Design review: a minibinder for a DUF6406 domain-containing protein

The target is a DUF6406 domain-containing protein from a Streptomyces species.

Target sequence: MAFEEVRVNRGVVARARNGRIGGKGSTKATADRPARVQLALIPKDGDTREVVLGEGDTFELGGDTYQVAEIKHHSTWTVTLRLVQ

Starting binder: SNYYYEETIGITVLPLDKKYNLLVFRDEILDDNGNLLKLYAVYKILKGVPPIDYPEYAKLLIEDVPIEEAKAKAKEYGLELNQ

Every structure and effect described here comes from comparing computed models, not from measurement.

Round 1. With D to S at position 31, the binder is predicted to hold the target far more loosely. Binder D31, on the second strand, only grazes target R36, yet the variant has no reliable placement. Losing a negative charge near that arginine may matter, but so faint a contact hardly explains the drop. The starting design remains the incumbent.

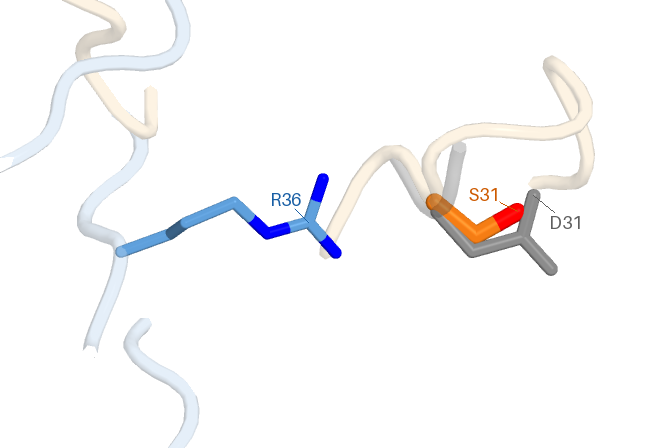
D to S at position 31, overlaid on the earlier pose near target R36, with the old side chain gray, the new one orange and target residues blue. These views use one predicted model apiece and draw its polar contacts as dashes; only those that persist from model to model count as bonds in the text.

Round 2. Following N to K at position 35 and I to G at position 52, predicted binding is enhanced. Neither residue at binder position 35 makes lasting contact. In a binder loop, I52 just brushes target N9, whereas G52 hydrogen-bonds to it through the backbone. Glycine may let the loop approach, though neither substitution is tested alone. This variant becomes the incumbent.

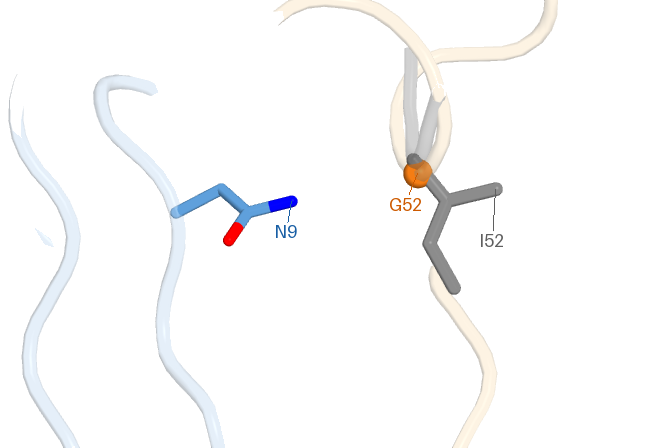
I to G at position 52, with target N9.

Round 3. Together, I to L at position 9 and F to E at position 25 greatly weaken predicted binding. Binder loop residue I9 shares a backbone hydrogen bond with target G11 and rests against G11, V13 and K24. Binder F25, on the second strand, covers target R10 and G11. The variant finds no dependable pose, perhaps because glutamate cannot replace that hydrophobic cover, though leucine may contribute. The incumbent stays.

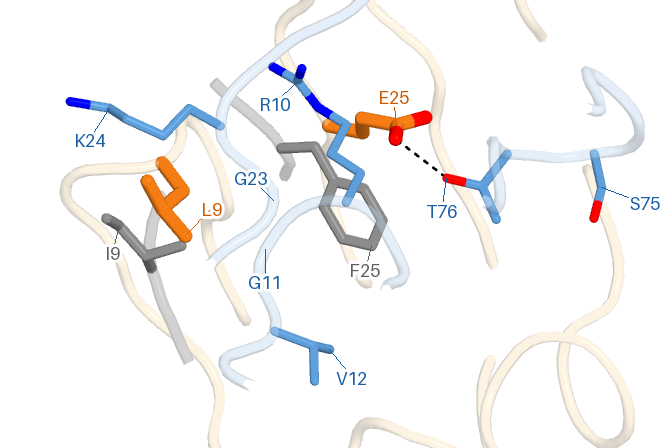
I to L at position 9 and F to E at position 25, with target residues including R10, G11 and K24.

Round 4. E to D at position 7 with I to F at position 11 seems to diminish modelled affinity. Binder D7 keeps its backbone bond and packing with target V13 but loses the salt bridge to target R20, plausibly because it is shorter. Binder F11 lies against target G11, as isoleucine did, while binder Y5 lets go of target R7 and A14. Both substitutions are dropped.

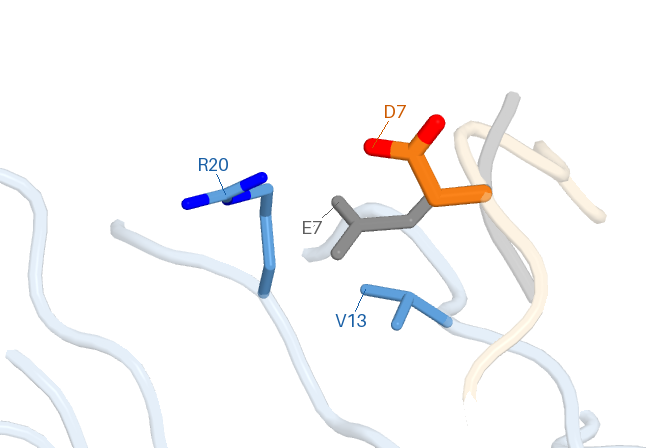
E to D at position 7, with target V13 and R20.

Round 5. Relative to the incumbent, E to A at position 6 and D to N at position 27 make a far poorer predicted binder. Binder E6 forms a salt bridge with target R15. Binder D27, on the second strand, forms one with target R10, packs against G25 and W77, and hydrogen-bonds to W77 and the S26 backbone. Both charges disappear, which may explain why the variant has no trustworthy pose. The incumbent stays.

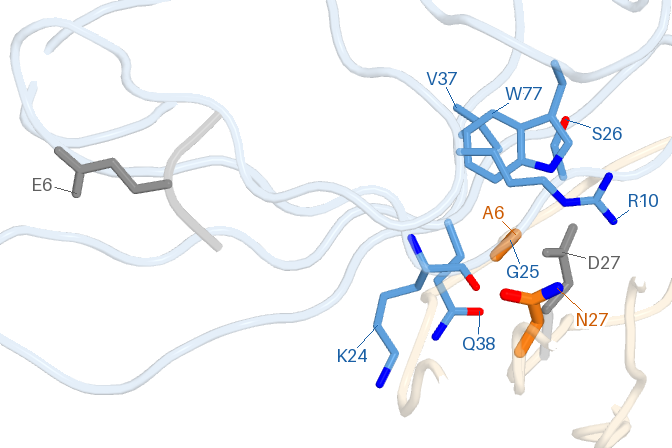
E to A at position 6 and D to N at position 27, overlaid on the earlier pose near target residues including R10, S26 and W77.

Round 6. With Y to T at position 5 and D to Y at position 27, the modelled grip is much looser. Binder loop residue Y5 hydrogen-bonds to the target R7 backbone and lies across target N9, V12, V13 and A14. Threonine offers less surface, while tyrosine at binder position 27 replaces a compact anion with a bulky neutral ring. Either could account for the uncertain placement, and neither is kept.

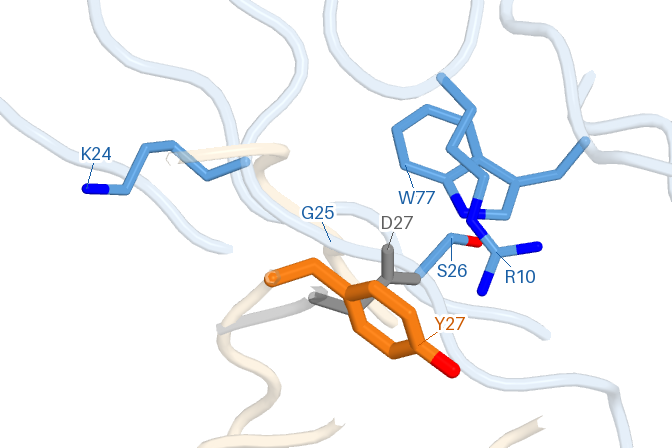
D to Y at position 27, overlaid on the earlier pose near target R10, G25, S26 and W77.

Round 7. Following E to V at position 6 and F to Y at position 25, predicted binding is sharply reduced. Valine cannot make binder E6's salt bridge to target R15, and tyrosine adds a hydroxyl to the ring covering target R10 and G11. No convincing pose emerges to separate these effects. The incumbent stays.

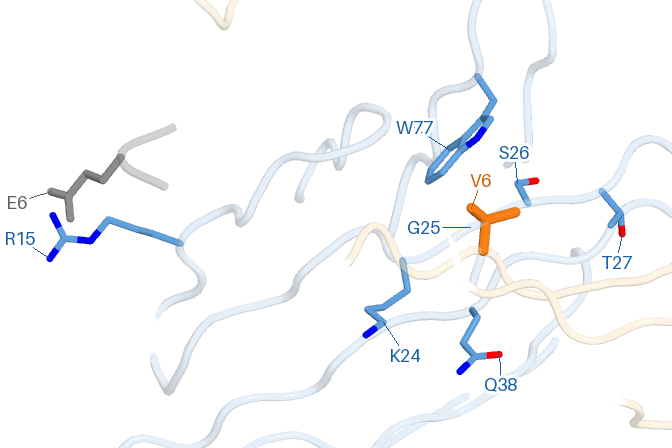
E to V at position 6, overlaid on the earlier pose near target residues including R15.

Round 8. A to S at position 58 leaves predicted binding about the same. On the binder's fourth strand, both residues only skim target S75, so the hydroxyl appears to add little. The substitution is not adopted.

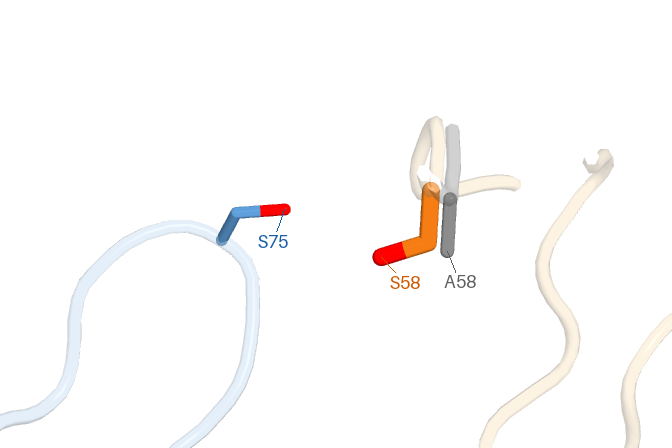
A to S at position 58, with target S75.

Round 9. I to F at position 9 with L to P at position 30 seems to enhance modelled affinity. Binder F9 loses the backbone bond to target G11 but extends its packing to target G22 and A40, alongside G11, V13 and K24. The small glycines and alanine plausibly leave room for a ring. Binder P30 gives up leucine's backbone bond to target Q38 and rests on target V52, while binder E28 takes up a bond to Q38. The pair enters the incumbent, with the credit undivided.

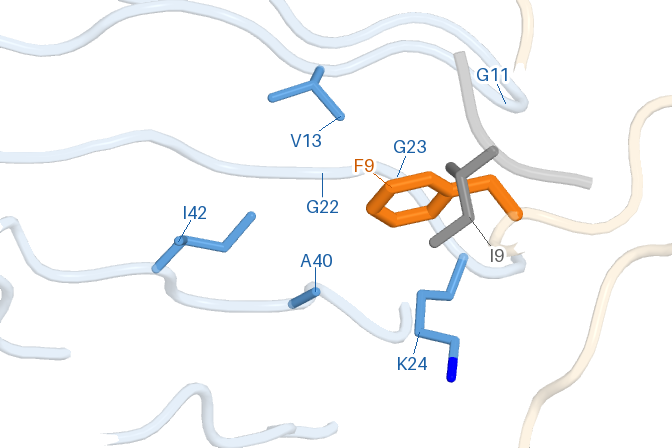
I to F at position 9, with target residues including V13, G22, K24 and A40.

Round 10. Relative to the incumbent, I to V at position 11 gives a better predicted binder. On the binder's first strand, I11 now scarcely reaches target G11, whereas V11 packs against it. Binder Y5 also settles on G11, and binder E6 gains a backbone bond to G11 and packing with target V13. The smaller side chain may allow a closer fit, despite some contacts lost at target R10 and T76. This variant becomes the incumbent.

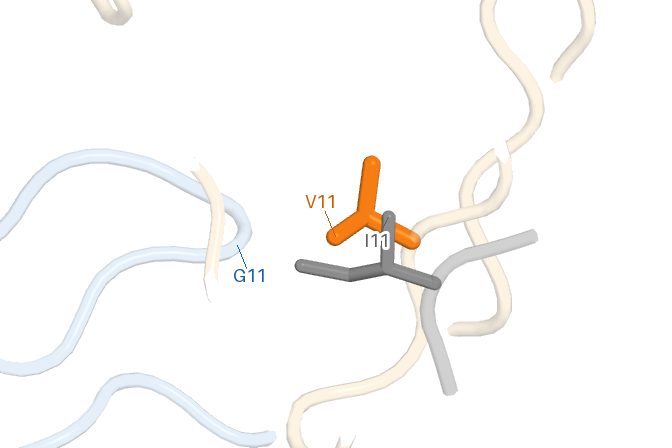
I to V at position 11, with target G11.

Round 11. With F to A at position 9 and F to I at position 25, the binder is expected to bind more loosely. Binder I25 still covers target R10 and G11, but binder A9 abandons the patch around target V13 and A40. The pose shifts, and binder E6 and D27 lose their bonds to the target backbone. The vacated patch is a likely cause, though it is not isolated. The incumbent stays.

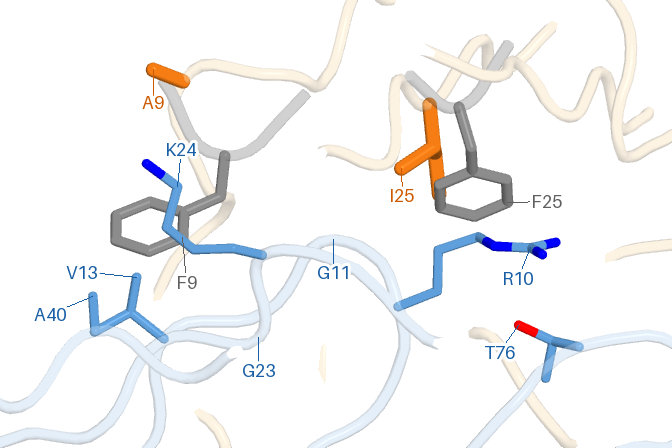
F to A at position 9 and F to I at position 25, with target residues including R10, G11, V13 and A40.

Round 12. Following E to K at position 6 and F to E at position 9, modelled binding is greatly reduced. Neither new residue keeps a stable contact, so binder E6's hold on target G11 and V13 goes, along with all of binder F9's packing. Lysine probably suits this arginine-rich region poorly, and glutamate is an unlikely match for a largely nonpolar patch. Both are discarded.

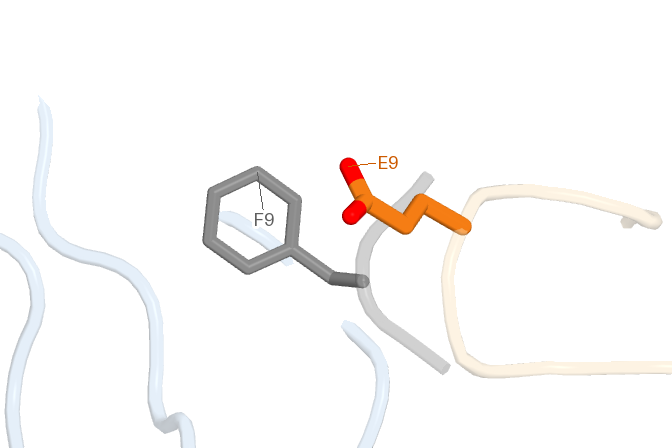
F to E at position 9, with the old binder overlaid on the new pose and no target residue near enough to draw.

Round 13. Together, I to V at position 29 and D to E at position 53 weaken predicted binding. Binder I29 lies against target R36, V37, Q38 and V52, whereas V29 meets target G25, S26 and T27. Binder loop residue D53 packs along target H74 to T76 and hydrogen-bonds to H74 and the S75 backbone, all of which E53 loses. Side-chain length may matter at either site. The incumbent stays.

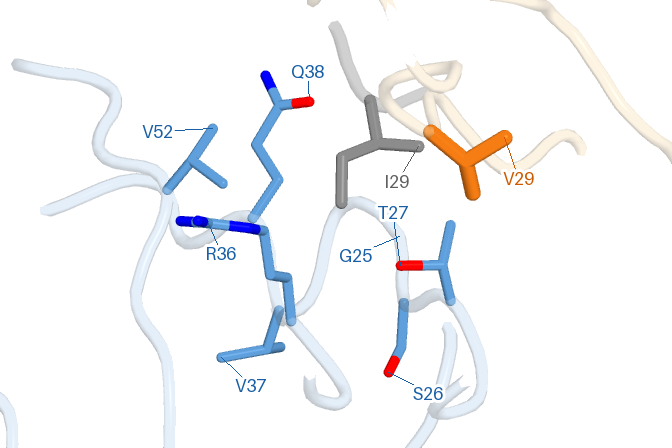
I to V at position 29, with target G25 to T27, R36 to Q38 and V52.

Round 14. Y to L at position 5 with G to T at position 52 seems to diminish modelled affinity severely. Binder L5 sits on target V12 and V13, where tyrosine sat on G11. Binder position 52 now makes only glancing contact, as either glycine or threonine. The pose moves, costing binder E6 and D27 their bonds to the target backbone, but the local changes do not clearly explain why. Neither substitution is kept.

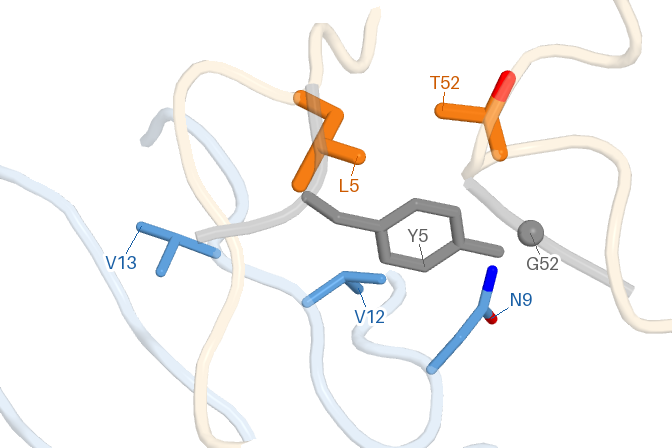
Y to L at position 5 and G to T at position 52, with the old binder overlaid on the new pose near target N9, V12 and V13.

Round 15. Relative to the incumbent, F to Y at position 9 and P to V at position 55 make a much poorer predicted binder. Binder Y9 keeps most of the ring's packing and bonds to the target G11 backbone, but loses target G22. Binder loop residue V55 meets target N9, T76 and T78, where proline met H74 and S75. The added hydroxyl or a more flexible loop could drive the accompanying shift in pose. The incumbent stays.

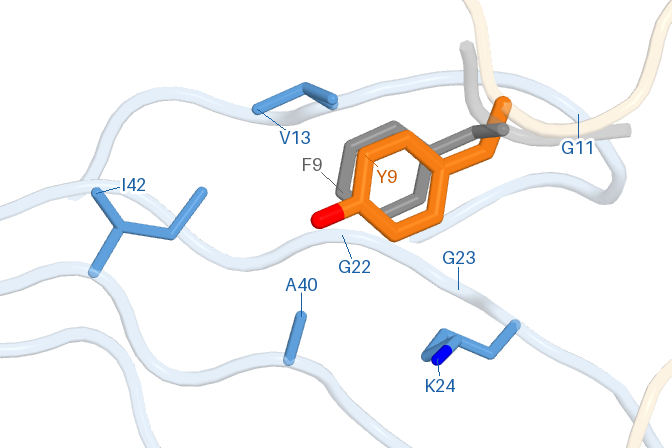
F to Y at position 9, with target residues including G11, V13, K24 and A40.

Round 16. With E to R at position 28, the predicted hold is far looser. This binder strand residue keeps its backbone pairing with target K24, but the salt bridge becomes a close approach of two positive charges, and the bond to target Q38 disappears. Repulsion is the likely reason. The substitution is dropped.

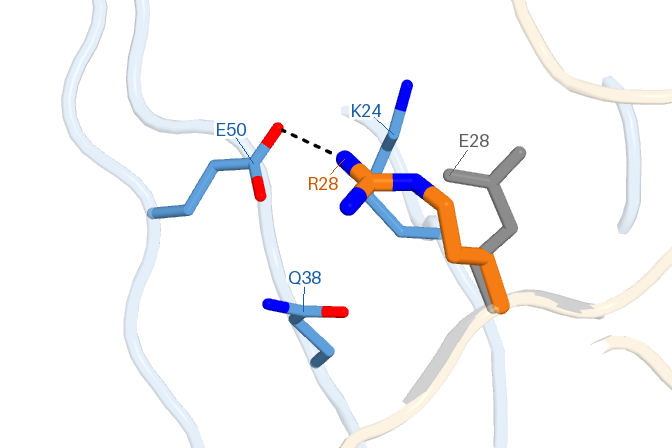
E to R at position 28, with target K24 and Q38.

Round 17. Following D to T at position 27 and E to W at position 63, predicted binding falls steeply. Neutral residues replace the partners of target R10 and K28, and the variant has no reliable pose. Losing either salt bridge could be responsible. The incumbent stays.

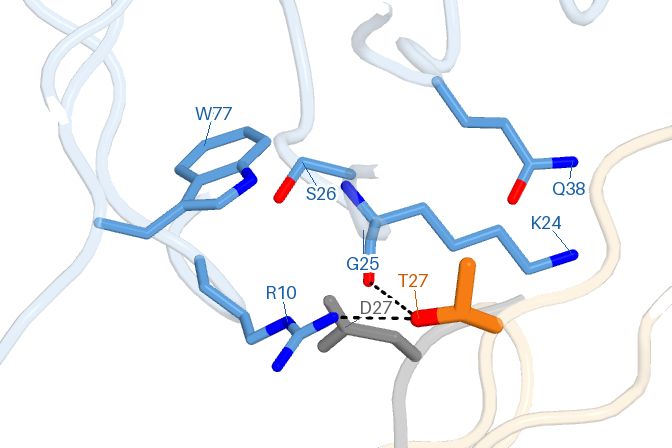
D to T at position 27, with target residues including R10, S26 and W77.

The best design is the round 10 variant, which is predicted to bind far better than the start and has a confidently modelled interface. It carries I to F at position 9, I to V at position 11, L to P at position 30, N to K at position 35 and I to G at position 52.

Final binder: SNYYYEETFGVTVLPLDKKYNLLVFRDEIPDDNGKLLKLYAVYKILKGVPPGDYPEYAKLLIEDVPIEEAKAKAKEYGLELNQ

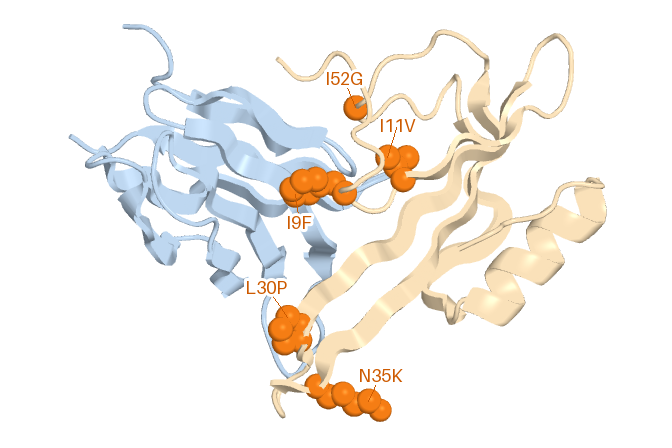
The final complex, with the target pale blue, the binder pale orange and side chains that differ from the start as orange spheres.

The predictions favor an acidic binder strand running along target K24 to S26. Binder E28 pairs with target K24, and reversing that charge alone is very costly. Binder D27 engages target R10, S26 and W77, and binder E63 meets target K28. Every variant replacing D27 loses its pose, although each carries a second substitution.

Around that strand, the models favor binder F9 on target V13, G22, K24 and A40, with compact V11 and hydrophobic F25 against target G11. Binder I29 and P30 cover target R36 to Q38 and V52, while binder Y43, D53 and P55 hold the target loop around S75.

The predictions argue against neutralizing or reversing the interface acids, including the lightly engaged binder D31. With less certainty, since the evidence comes from paired substitutions, they also disfavor a tiny or polar side chain at binder position 9 and added polarity at binder position 25.